How does a small helical binder grip a surface that mixes oily side chains with acids and exposed backbone? This site on thiamine-phosphate synthase from Cutibacterium avidum poses that problem: covering nonpolar groups is favorable, but taking water away from polar ones has a cost. The structures and binding effects here are model predictions, and experiments might show something different.

Target: MSRPDFDLSVYLVTDTAQCGGPEEIVETVRRAISGGVTLVQFRDHDLPDDEFVALGRRVRDVCDEIPLIIDDRVHLVAEIGADGAHVGQSDMPVAQARKVLGDNLLIGLSAQTPAHVEAALSHGPDVVDYLGVGALHATGTKPEAGELGLAAIRDVVDVSPWPVCVIGGVTASDAQDVARVGCDGLSVVSAICRNADPESNARELAQAWCHAKGR

Starting binder: MSEDEAERAERRRALAEREGREILEKKKPVYERVGLSEARQEVFLAEFIKRLARELEVADRARRQ

Each candidate makes one swap in the template, the best binder so far, beginning with the starting sequence.

## Candidate 1: L36H

What happens when L36H puts a polar ring in the loop between the binder's two helices?

Prediction: The swap is expected to hurt. Neither version has a reliable placement on the target, so contacts cannot explain why. L36 stays.

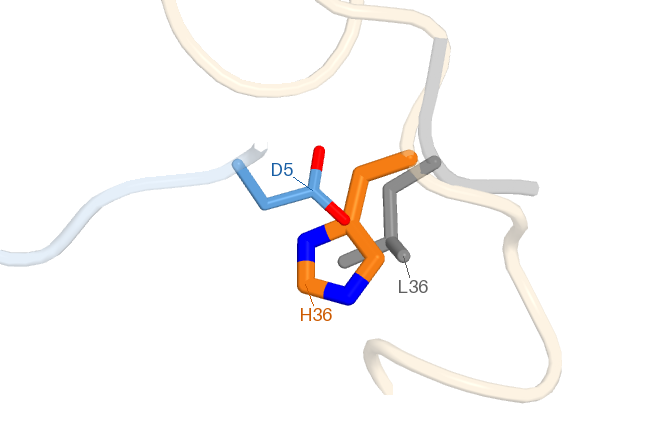
L36H near target D5, with the old binder laid onto the new pose, the old side chain gray, the new orange and target residues blue. These views use one predicted model apiece and draw its polar contacts as dashes; the discussion ignores those that don't recur across predictions.

## Candidate 2: F44K

Can the binder's second helix trade an aromatic ring for a positive charge through F44K?

Prediction: Lysine is expected to hurt, and F44 is kept. Both placements are uncertain, leaving the cause open.

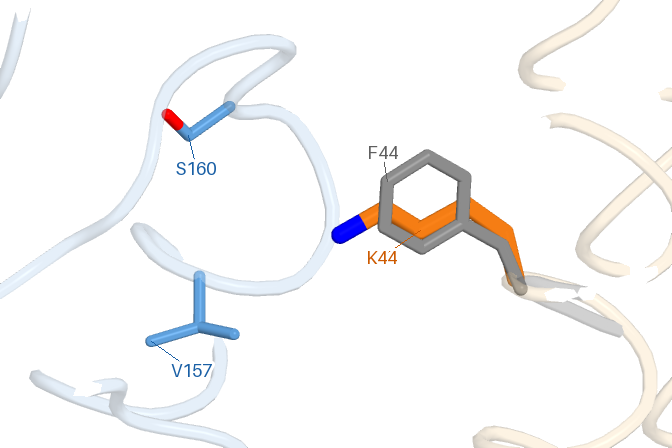
F44K with target V157 and S160, the old binder laid onto the new pose.

## Candidate 3: K27Q

What about K27Q, which replaces a charge in the first helix with a neutral amide?

Prediction: This is expected to hurt, so K27 remains. There is again no dependable pose to interpret.

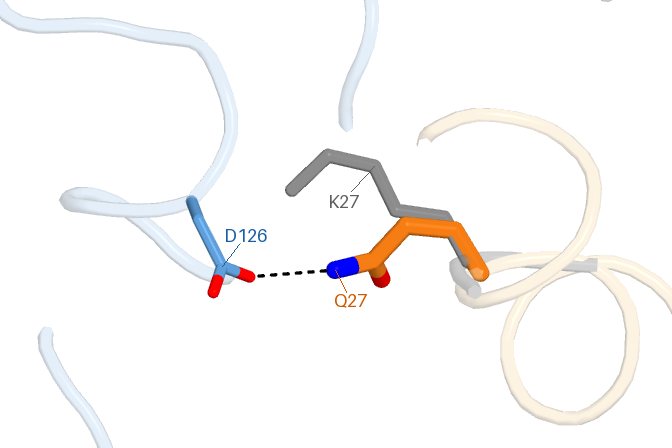
K27Q with target D126, the old binder overlaid on the new pose.

## Candidate 4: R40D

How does the binder respond to R40D, which shortens a second-helix side chain and reverses its charge?

Prediction: The swap is expected to help greatly, and this candidate becomes the template. The binder now has a credible pose, with its D40 resting against target P125. The shorter side chain may fit where arginine cannot. D40 forms no salt bridge with the target, so simple charge pairing does not explain the gain.

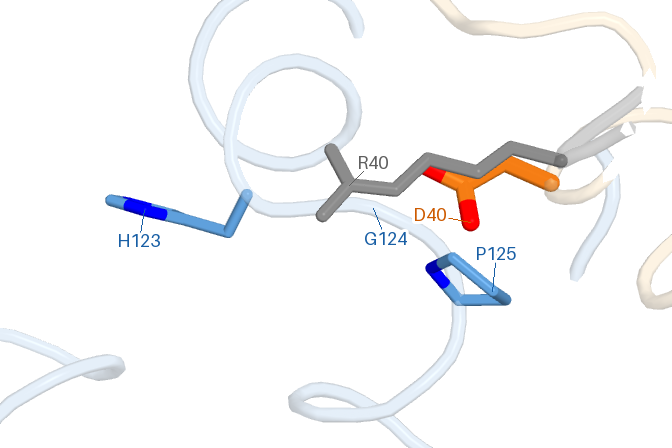
R40D beside target H123, G124 and P125.

## Candidate 5: D40E

Does length matter when D40E keeps that charge but adds a carbon?

Prediction: The longer acid is expected to hurt. It still meets target P125, but the pose shifts. Binder K27 loses its hydrogen bond to the target's D158 backbone, while binder V30 and Y31 leave target E118 and L121, respectively.

New contacts apparently fail to compensate: binder E19 forms a salt bridge with target R215, and binder Y31 and L36 reach target P161 and P125. Together with the arginine result, this suggests that position 40 suits a short side chain. D40 stays.

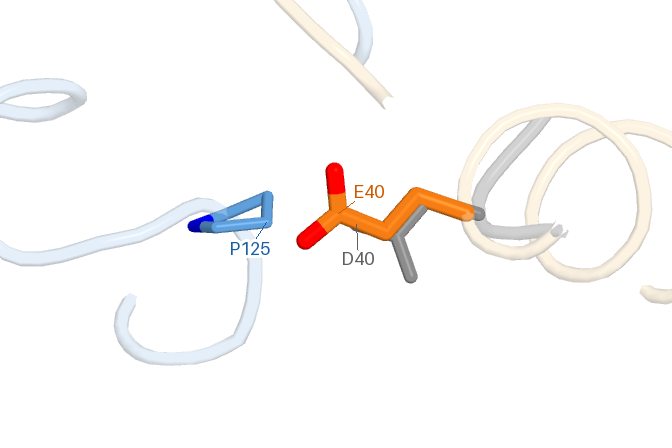
D40E with target P125, the old binder superimposed on the new pose.

## Candidate 6: R33G

What follows when R33G removes a side chain near the end of the first helix?

Prediction: Glycine is expected to hurt badly. Binder R33 forms a salt bridge with target E118, and with glycine the whole placement becomes uncertain. Losing the charge pair is a plausible cause, though glycine may also loosen the helix. The template keeps R33.

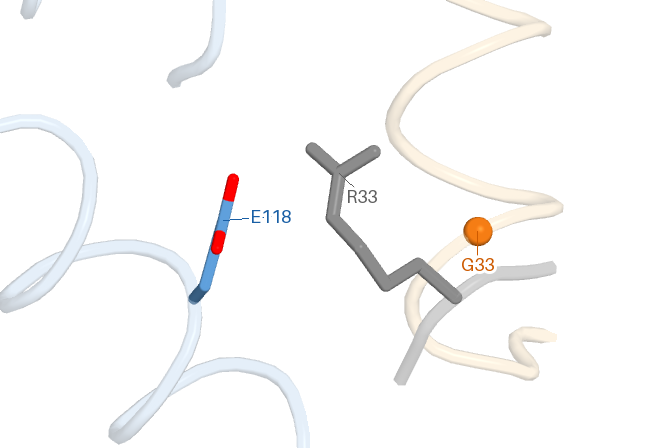
R33G with target E118.

## Candidate 7: K50T

How does K50T fare, placing a short, neutral side chain in the second helix?

Prediction: It is expected to hurt, and K50 is retained. The lysine only grazes target D5, while threonine finds no lasting partner. Elsewhere, binder L36 loses target L121 and binder F44 loses target G124. Even a loose attraction may help seat the binder, or threonine may suit the helix less well.

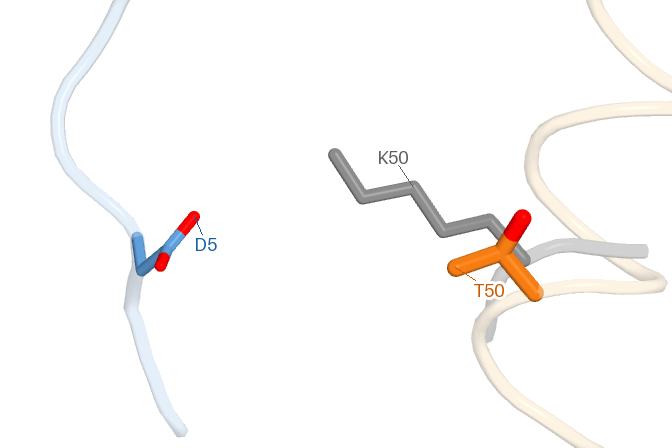
K50T with target D5.

## Candidate 8: R33H

Can histidine stand in for arginine in the first helix through R33H?

Prediction: The exchange is expected to hurt severely. The salt bridge to target E118 dwindles to a glancing contact, probably because histidine is shorter and mostly uncharged. Binder Y31 and F48 gain contact with target P161, while binder F44 loses target G124. The template is unchanged.

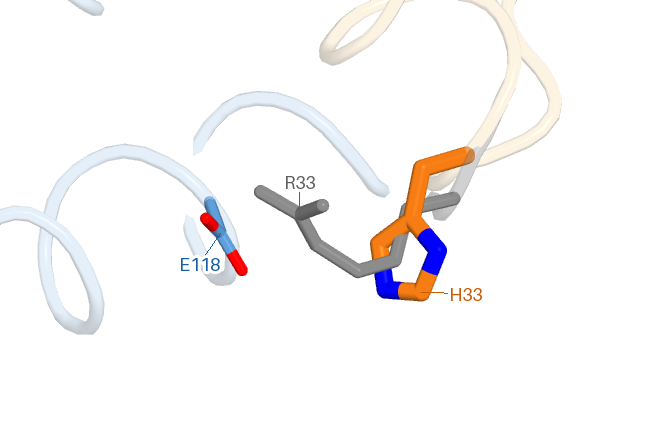
R33H beside target E118.

## Candidate 9: F44Y

What does F44Y do by adding a hydroxyl to this second-helix ring?

Prediction: Tyrosine is expected to hurt, so F44 stays. Phenylalanine lies against target L121, G124, P125, P161 and W162. Tyrosine hydrogen-bonds to the G124 backbone and keeps the other packing partners, and binder E55 gains a salt bridge with target R215.

These contacts alone do not explain the decline. One possibility is that removing water from the hydroxyl costs more than its new bond repays.

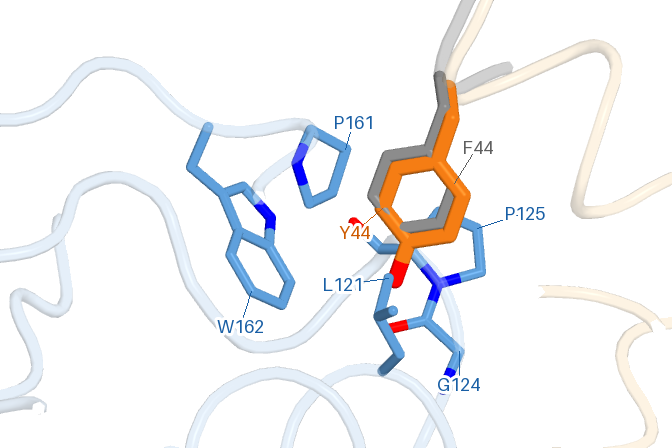
F44Y among target L121, G124, P125, P161 and W162.

## Candidate 10: V58Q

Does polarity matter late in the second helix, where V58Q introduces an amide?

Prediction: Little change is expected. Both side chains lean on target R215, and glutamine adds a hydrogen bond to it. That bond may merely replace one with water. The template retains V58.

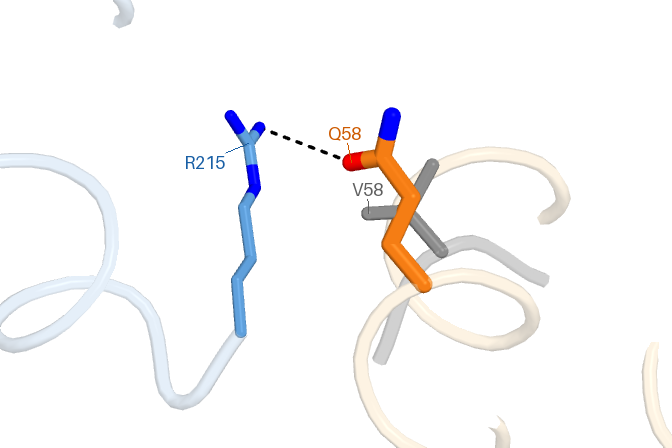
V58Q with target R215.

## Candidate 11: R33Y

What if R33Y puts a large, polar aromatic in the first helix?

Prediction: This swap is expected to hurt greatly and is set aside. The salt bridge to target E118 is gone, and no trustworthy pose remains. Bulk and a hydroxyl seem unable to replace a positive charge.

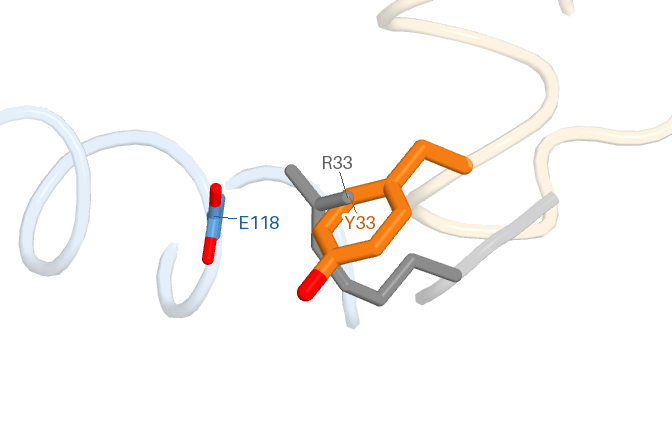
R33Y with target E118.

## Candidate 12: R51V

How does the second helix take R51V, from long and charged to small and branched?

Prediction: Valine is expected to hurt a great deal. Binder R51 donates a hydrogen bond to the target's P161 backbone and lies along target P163. With valine, the placement is unreliable. Its side chain has neither the reach nor the donor groups, which may explain the loss. R51 stays.

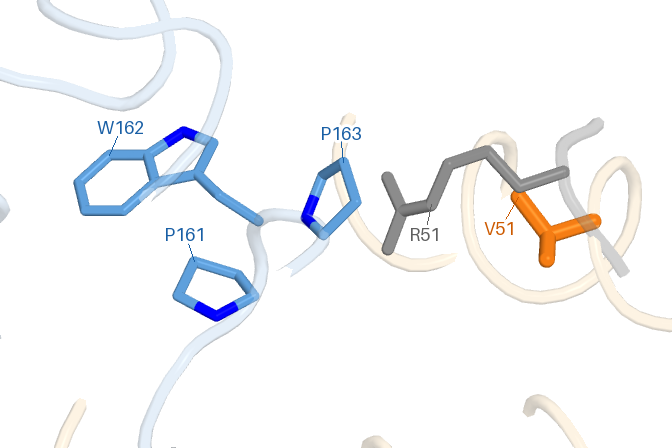
R51V with target P161, W162 and P163.

## Candidate 13: Y31F

What does Y31F do by removing a hydroxyl from a first-helix ring?

Prediction: The swap is expected to help, and it joins D40 in the template. Tyrosine contacts target L121, whereas phenylalanine spans both L121 and P161. Binder V30 also gains target L121, binder F48 gains target P161, and binder K50 forms a salt bridge with target D5. Binder F44 and A62 give up target G124 and R215, respectively. A plain ring probably settles more easily onto this nonpolar patch, consistent with the F44Y result.

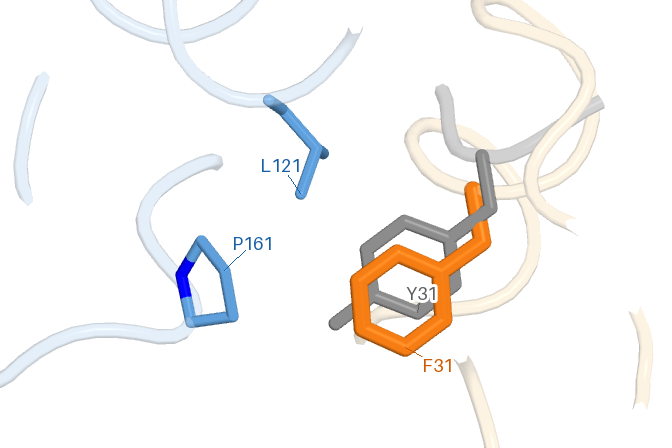
Y31F with target L121 and P161.

## Candidate 14: R33P

What comes of R33P, which constrains the backbone near the first helix's end?

Prediction: Proline is expected to hurt sharply, so R33 remains. The binder loses its salt bridge to target E118 and has no secure pose. Proline may distort the helix, but the missing charge is what every replacement tried here shares.

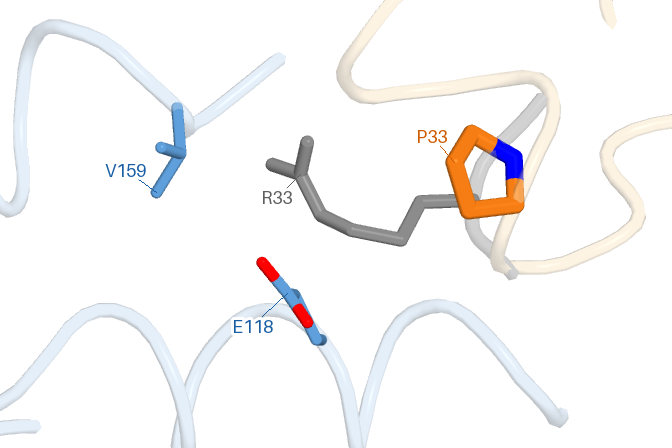
R33P with target E118 and V159, the variant laid onto the earlier design's pose.

## Candidate 15: F44I

Can a branched nonpolar side chain replace the second-helix ring through F44I?

Prediction: Isoleucine is expected to hurt, and the template keeps F44. Contact with target P125 and P161 survives, but this position no longer reaches L121 or W162. Binder V30 also loses target L121, although binder V34 gains target S122 and binder V58 and A62 gain target R215. The ring's breadth appears to matter along with its oiliness.

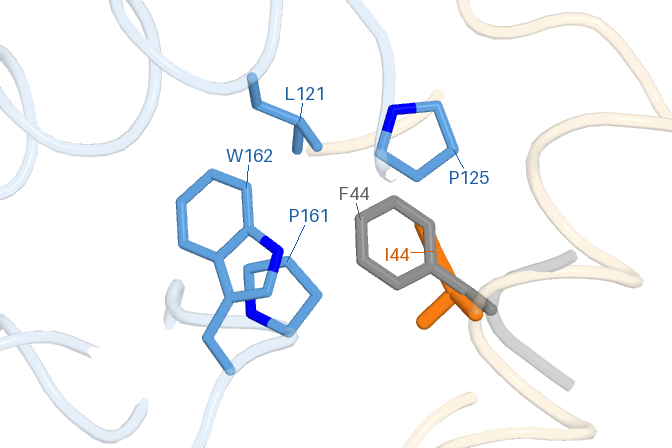
F44I among target L121, P125, P161 and W162.

## What this target wants

The best design is candidate 13, carrying R40D and Y31F. It ranks far above the start, with a confidently predicted interface.

Final binder: MSEDEAERAERRRALAEREGREILEKKKPVFERVGLSEADQEVFLAEFIKRLARELEVADRARRQ

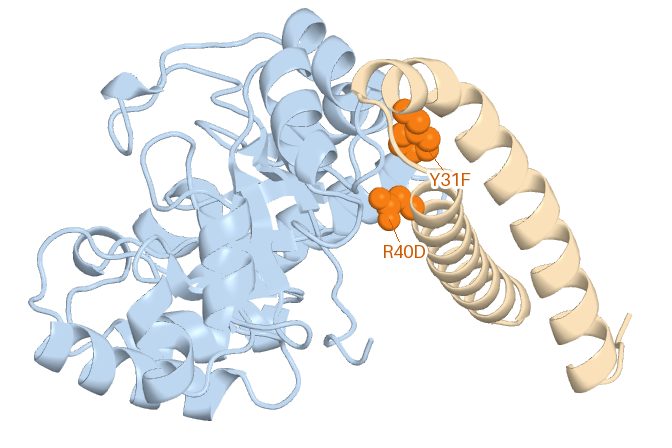
The final complex, with the target pale blue, the binder pale orange and side chains that differ from the start as orange spheres.

The predictions favor a nonpolar center, with phenylalanines at binder positions 31 and 44 covering target L121 and P161, and F44 extending to P125 and W162. Binder V30, V34, L36, V43 and F48 fill out this face, while a short aspartate at position 40 sits against target P125.

Around that center, they favor long, positive side chains. Binder R33 pairs with target E118, binder K50 pairs with target D5, and binder R51 rests on target P163. Binder K27 hydrogen-bonds to the target backbone at V157, D158 and S160.

Above all, the predictions argue against giving up the arginines at binder positions 33 and 51. They also disfavor lengthening position 40, putting a hydroxyl on ring 31 or 44, and exchanging F44 for a smaller or charged side chain.